Designing a minibinder against NusB

The target is NusB, a helical bacterial protein involved in transcription antitermination. The site lies mostly on its helices, with hydrophobic side chains set among polar and charged ones. The structures and binding outcomes described here all come from computation, and none has been measured.

Target sequence: MTTENNKPPVKTANQRGAARLAAVQALYQMDIGGTGVLEVVAEYETHRLGQEIDGETYLKADASWFRSIVAGVVRDQTKIDPLIRQALQDDWSLARVDSTVRAILRAGTFELLERKDVPIAVIVTEYVEIAHAFFQEDEPKLVNAVLDRIAKQVRVPAVK

Starting binder sequence: MEFFDFEGLTEEEFQEELRFALSFFRNVAYTSDDPEAYRAARRIFIHYFKYYTKFLEEEKRRRQ

Predicted complex (target, then binder):
């Protein structure tokens, strides 16, 4: 037994990871399945865990993280999609990439834009790991390259 | 692991299975510090998500 000993910080990391993956699935469902943003958010917020969990606070935090990503992508899509198109280089079209890859890129780009409190390396690593779960070929490398390029564009240090 | 046979499900029934897998994953993320439990629950949810992508792709192909 090492450090901190406190379970909420560890569970917070797991909860954020679950919220990220859930957001990728929701964005995919909205993109391909046609479900509206209000419906997917309502389903997540009302479809509670199978049993009641002690500590209502982090149930609210989980829902807040999910909603932030999904609603934020929808709200900011006119900024997000152009950033992805630019980072995909001339040989790629956002419409032609795999729909799951597109959802991953949209969620990751949102976090790079709006979650300045989260380090770049954490965001890129989390979404690349999601891509690894789905793809065995070049897709995780594409996700890594695209998100790295976007981070360099949008996460300019305060030197500006 | 052998999972539920998805043949014959409506889209709504499939979405319910996906929601169940997500709810289980969220519960593990909330209640367990065991990284193996977290990864196993995550893998189950991803398995269901992959089948959902295949289901929707088949639905779109048949409608065209």
């Amino acid at each position: 037994m090492t450090t901190e000993n406190n379970k909420p910080p560890v569970k917070t990391a797991n909860q954020r990871g679950a919220a990220r993956l859930a957001a990728v699935q929701a964005l995919y469902q909205m993109d391909i399945g046609g479900t509206g943003v209000l419906e997917v958010v309502a389903e997540y917020e009302t479809h509670r865990l199978g049993q009641e969990i002690d500590g209502e606070t982090y149930l609210k935090a989980d829902a807040s993280w999910f909603r932030s990503i999904v609603a934020g992508v929808v709200r900011d899509q006119t900024k997000i999609d152009p950033l992805i198109r630019q980072a995909l280089q001339d040989d790629w079209s956002l419409a032609r990439v795999d729909s799951t890859v597109r959802a991953i890129l949209r969620a990751g780009t949102f976090e790079l834009l709006e979650r300045k409190d989260v380090p770049i390396a954490v965001i890129v690593t989390e979404y690349v790991e999601i891509a690894h779960a789905f793809f065995q070929e070049d897709e995780p490398k594409l996700v890594n390259a695209v998100l790295d390029r976007i981070a360099k564009q949008v996460r300019v240090p305060a030197v500006k | 692991m052998e999972f539920f046979d998805f043949e014959g499900l409506t889209e709504e029934e499939f979405q319910e299975e996906l929601r169940f897998a997500l709810s289980f994953f969220r519960n593990v993320a909330y209640t367990s510090d065991d990284p193996e439990a977290y990864r196993a629950a995550r893998r189950i949810f991803i398995h269901y998500f992959k089948y959902y992508t295949k289901f929707l792709e088949e639905e779109k192909r048949r409608r065209q």

The 64-residue binder makes contact through two helices. On the first, L22 and F25 lie against target A18, L21, A22 and Y44, while R26 and Y30 make hydrogen bonds and a salt bridge around target Y44 and D62. On the second, F45, I46, F49, Y52 and L56 cover target L21, V24, Y28, I32 and F134. Each candidate mutates the best binder so far, called the reference, and is compared with it.

1. Predicted binding by the S23→F variant resembles that of the reference. On the first helix, serine only grazes target R48 and L49. Phenylalanine rests against target H47 and L49, but binder Y30 loses touch with target L59, which may offset the added contact. Serine stays.

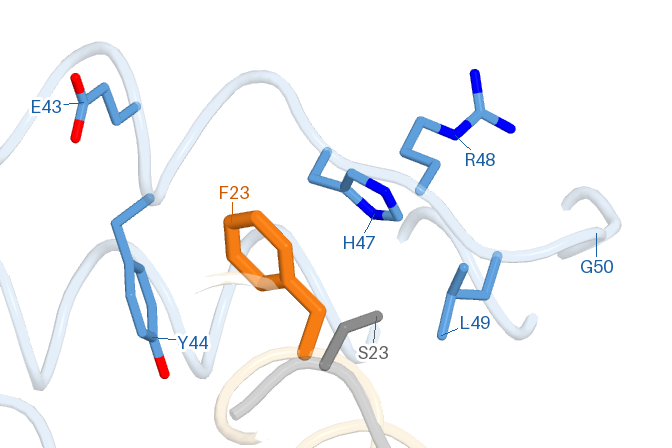
S23→F near target H47, R48 and L49, with the old side chain gray, the new one orange and target residues blue. Each close-up shows one of several predicted models, with close polar atoms joined by dashes; the text follows the consensus of the predictions, so the two can differ.

2. The computed outcome for R26→Y/A29→E/T31→W/K50→T is a large loss. Binder R26 hydrogen-bonds to target Y44 and H47 and pairs with D62, while the other three touch target N14, I53 and F134, respectively. The new complex cannot be placed reliably, and no one mutation can be blamed.

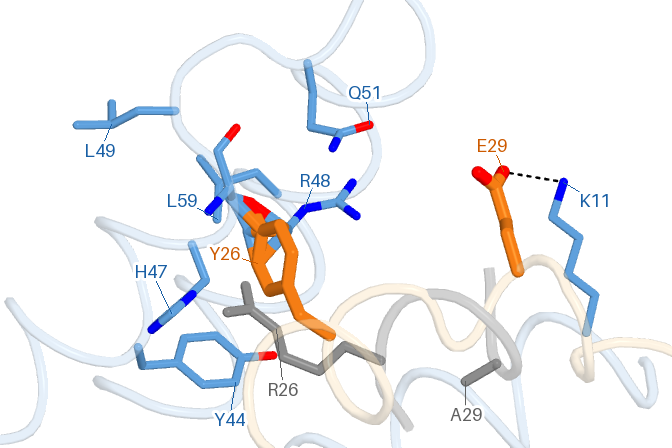
R26→Y and A29→E with target K11, Y44, H47 and L59.

3. With R26→A, the binder is expected to bind less tightly, and its placement becomes uncertain. A methyl group cannot make the salt bridge to target D62 or the hydrogen bonds to the backbone of target Y44 and H47. I infer that the arginine helps anchor the first helix.

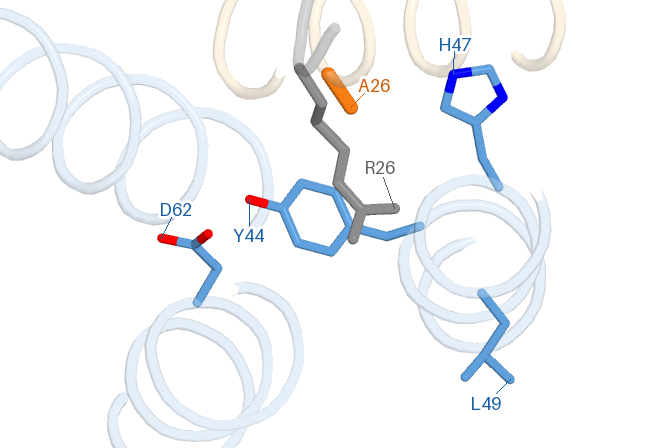
R26→A with target Y44, H47, L49 and D62.

4. There is reason to expect that Y30→M makes binding stronger. Near the end of the first helix, tyrosine touches a broad patch and hydrogen-bonds to target Y58, L59 and D62. Methionine keeps only target Q15 and L59, so the contacts do not explain the gain, though a flexible chain may fit more easily than a ring. This becomes the reference.

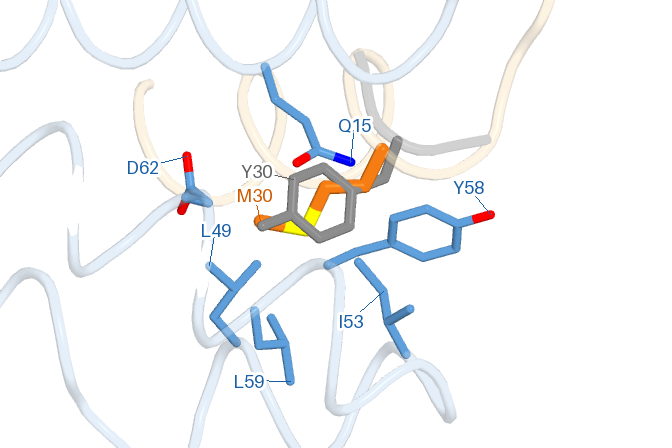
Y30→M with target Q15, Y58, L59 and D62.

5. F20→L/L22→I/R26→E/N27→D sharply lowers predicted affinity and leaves no dependable binding mode. In the reference, binder F20 has no stable partner, L22 lies against target A22 and Y44, and N27 touches target I53. Putting an acid where R26 pairs with target D62 is a plausible cause, but the other mutations may contribute.

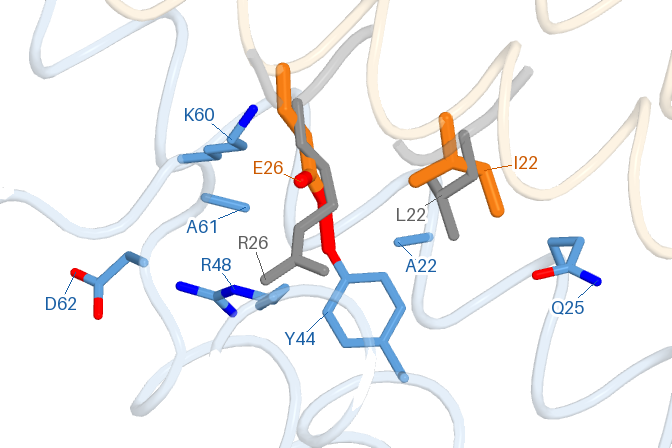
R26→E and L22→I with target A22, Q25, Y44 and D62.

6. Set against the reference, the F49→I variant is far inferior in modelled binding. This second-helix ring lies against target V24, Q25, Y28 and F134, and with isoleucine the complex has no convincing arrangement. Being hydrophobic seems insufficient here: a shorter, branched side chain probably cannot cover the patch as a flat ring does.

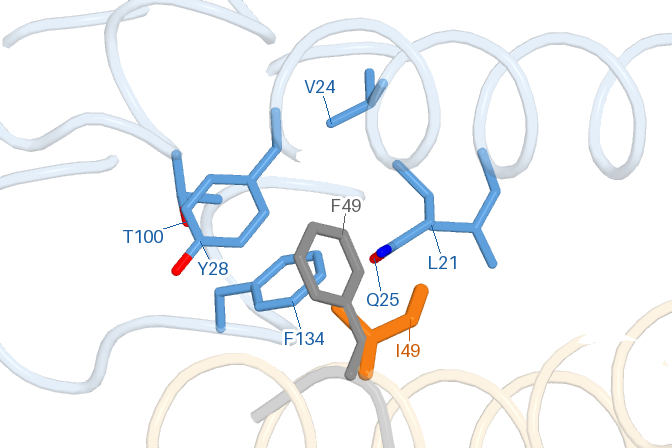
F49→I with target V24, Q25, Y28 and F134.

7. Predicted binding by the F20→D variant surpasses that of the reference. The first-helix phenylalanine has no lasting contact with the target, whereas aspartate hydrogen-bonds to target H47. The benefit could come from that bond or simply from making this peripheral position polar. D20 joins M30 in the reference.

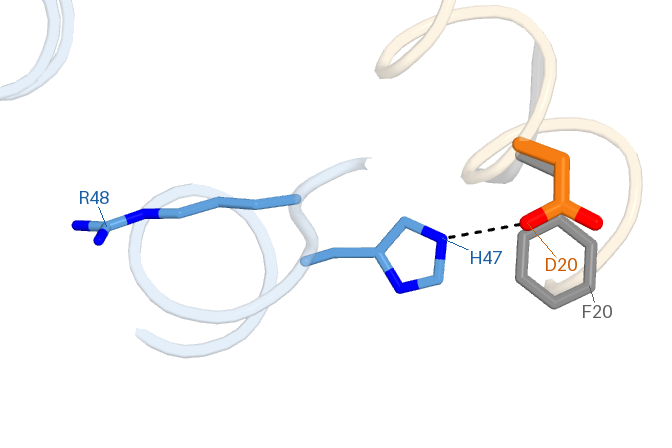
F20→D with target H47 and R48.

8. For E16→T/A29→I/F45→Y/E57→D, the computed result is a heavy loss, with no trustworthy complex. Binder E16 skims target H47, and E57 sits near the like-charged target D98. Binder A29 meets target N14, and F45 covers target L21 and Q25. Extra bulk or a buried hydroxyl could disturb those two sites, but neither is tested alone.

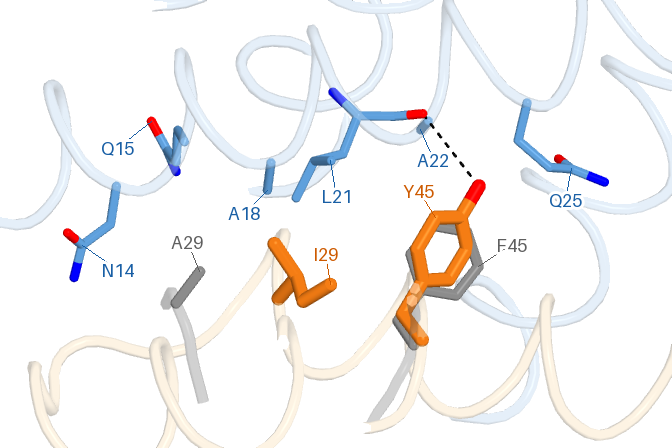
F45→Y and A29→I with target N14, A18, L21 and Q25.

9. With V28→I, the binder is expected to bind about as tightly. Neither side chain at this first-helix position makes a persistent target contact. Binder S23 loses the hydrogen bond it now makes to the backbone of target H47, at no evident cost. Valine is kept.

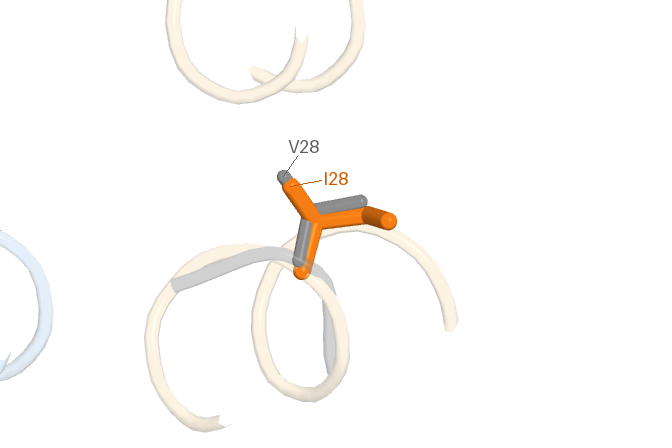
V28→I, with no target residue close enough to be drawn.

10. D20→N/D33→E/I46→A/K60→N should make binding neither stronger nor weaker. Binder N20 lacks the bond to target H47, E33 in the loop rests more fully on target V10 and K11, and position 60 still just brushes target I32. Binder A46 keeps target A133 and F134 but gives up L21, which binder R42 picks up. Gains and losses may cancel, and the reference stands.

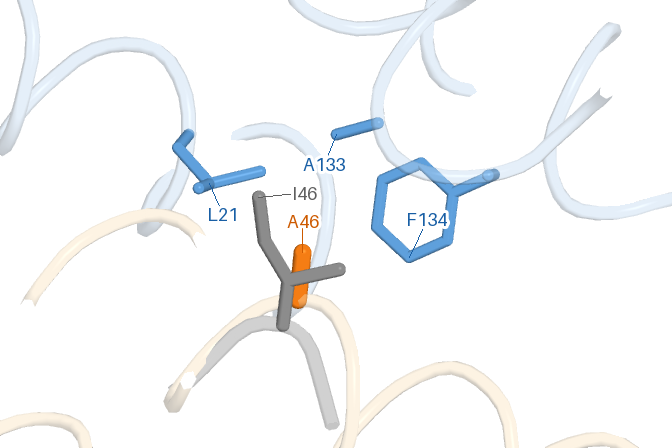
I46→A with target L21, A133 and F134.

11. S23→G/F24→I/Y38→S/R42→T cuts predicted affinity steeply, and the binder's position is unresolved. Binder S23 bonds to the backbone of target H47, F24 has no regular partner, Y38 lies on target N14, and R42 skirts target L21 and A133. Glycine may loosen the first helix while the smaller side chains thin the second helix's contact, but these effects cannot be separated.

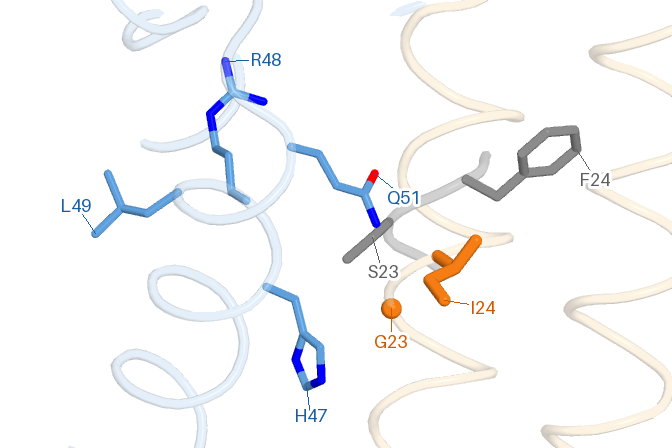
S23→G and F24→I with target H47, R48 and L49.

12. Compared with the reference, D20→F/S23→G/F25→L/R26→A is far inferior in modelled binding. The binder shifts, and positions 20 and 23 lose their bonds to target H47. Binder L25 does not reproduce the ring's packing against target A18 and L21, while A26 touches target Y44 without any hydrogen bond or salt bridge. R26→A is unfavorable alone, but need not account for the whole drop.

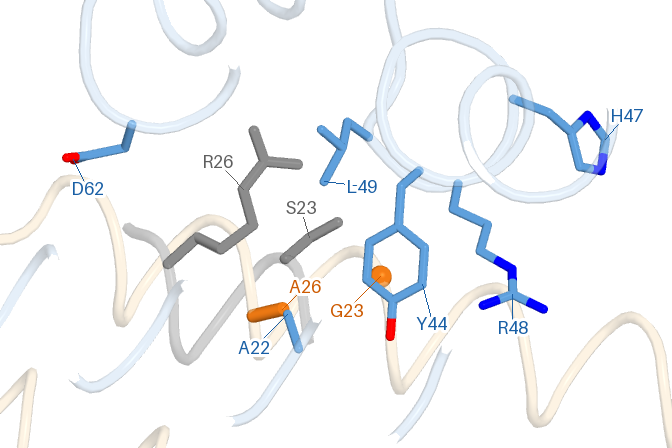
R26→A and S23→G with target Y44, H47, R48 and D62.

13. Predicted binding by the L56→H variant is much like that of the reference. Late in the second helix, leucine touches target Y28 and I32. Histidine keeps only I32, and binder Y52 lets go of target Q29. This edge seems to tolerate a more polar side chain, though leucine is retained.

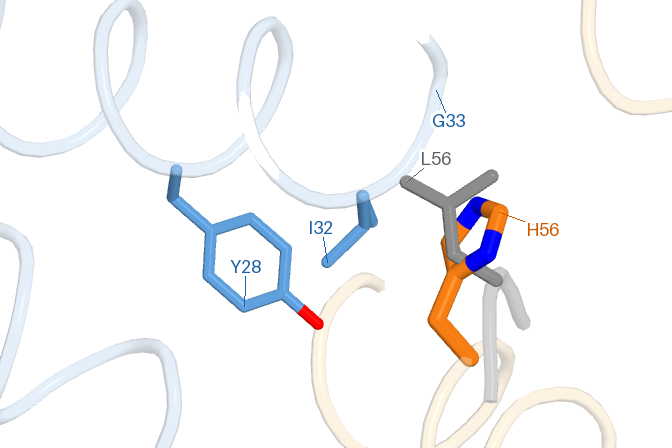
L56→H with target Y28, I32 and G33.

14. The computed outcome for S23→P/R26→L/D33→N/K60→A is a severe loss, without a credible docking arrangement. Proline probably disrupts the first helix where serine bonds to target H47, and leucine cannot pair with target D62. Binder D33 and K60 make only glancing contacts, with target V10 and K11 and with I32, so they are less likely culprits.

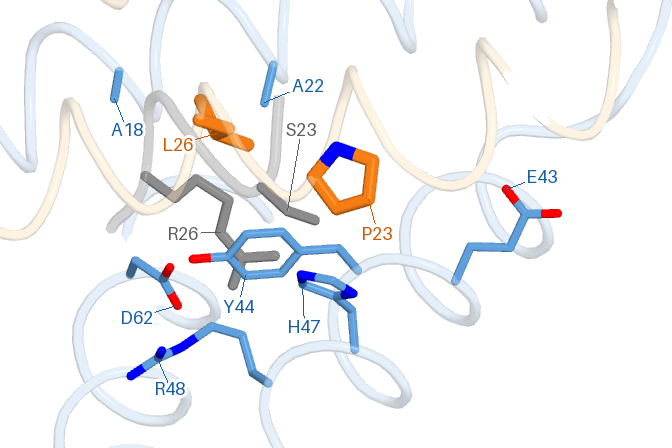
R26→L and S23→P with target E43, Y44, H47 and D62.

15. With S23→F, now alongside D20 and M30, the binder is expected to bind less tightly. The ring leans on target R48, and the backbone bond to target H47 goes, as does one from binder K50 to target A133. The same mutation was neutral in candidate 1, so its cost apparently depends on context. The serine's bond is an incomplete explanation, since candidate 9 loses it harmlessly.

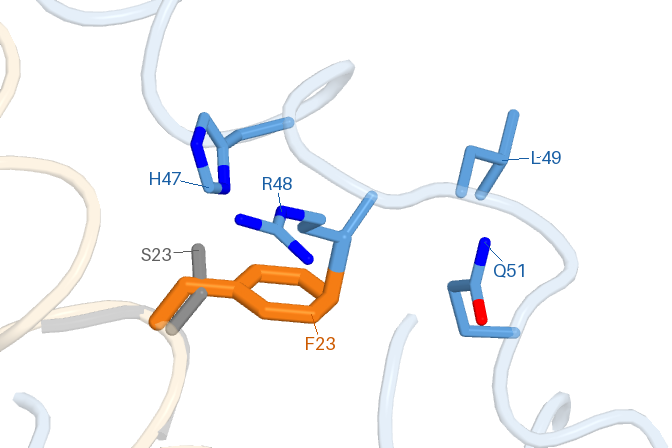
S23→F with target H47, R48, L49 and Q51.

16. There is reason to expect that S23→A/F24→E/P35→E/L56→H strengthens binding. Binder A23 gives up the bond to target H47, E24 replaces an unengaged ring without gaining a partner, and H56 keeps target I32. At the start of the second helix, E35 reaches target V10, which proline did not. Binder R19 switches its salt bridge from target E43 to E39, and L22 gains target V40. L56→H was neutral alone and the others are not isolated, so the credit goes to the set, which enters the reference.

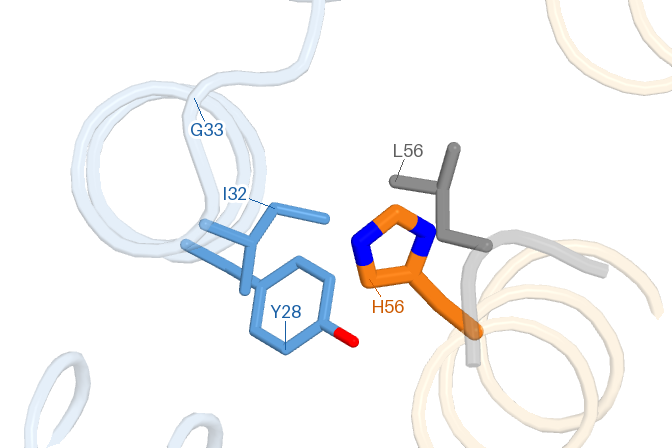
L56→H with target Y28, I32 and G33.

17. R26→Y lowers predicted affinity. In this reference, arginine forms salt bridges with target E43 and D62 and hydrogen-bonds to the backbone of E43 and T46, despite the positive target R48 nearby. Tyrosine instead packs against target A18, A22, V41 and Y44, and binder R19 loses its salt bridge to target E39. The new packing apparently cannot repay the lost polar interactions.

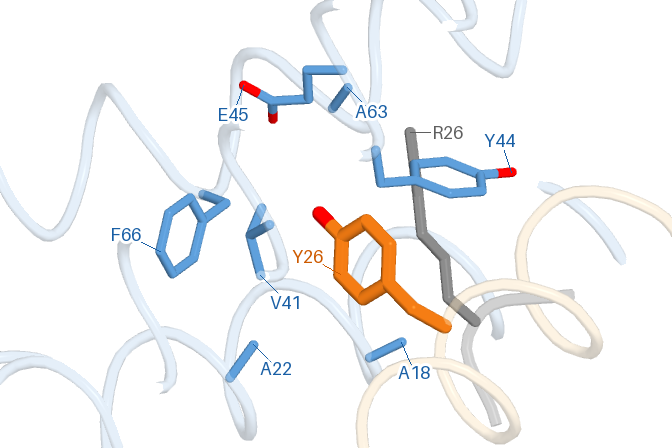
R26→Y with target A18, A22, V41 and Y44.

The best design is candidate 16, carrying F20→D/S23→A/F24→E/Y30→M/P35→E/L56→H. It is predicted to bind far better than the starting binder, and its interface is modelled with confidence.

Final binder sequence: MEFFDFEGLTEEEFQEELRDALAEFRNVAMTSDDEEAYRAARRIFIHYFKYYTKFHEEEKRRRQ

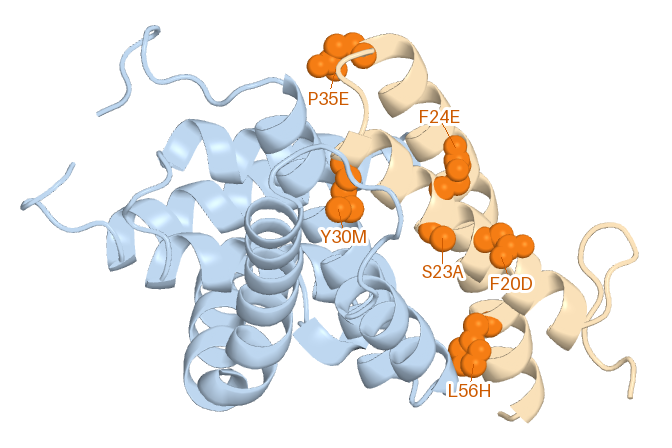
The whole final complex, with the target pale blue, the binder pale orange and side chains that differ from the start as orange spheres.

For this target, the predictions favor a hydrophobic patch paired with a charged anchor. The clearest preferences are phenylalanine at binder position 49, against target V24, Y28 and F134, and arginine at 26, reaching target E43, D62 and the nearby backbone. Binder F25 and F45 cover target L21, L22 meets target V40, and R19 pairs with target E39, though none is tested alone. At binder position 30, methionine is favored over tyrosine against target L59.

At the margins, the predictions favor aspartate over phenylalanine at binder position 20 and a small residue at 23, and they tolerate histidine at 56. They argue against replacing R26 with alanine or tyrosine, or F49 with isoleucine. Glycine or proline at 23 also deserves caution, although both appear only alongside other mutations.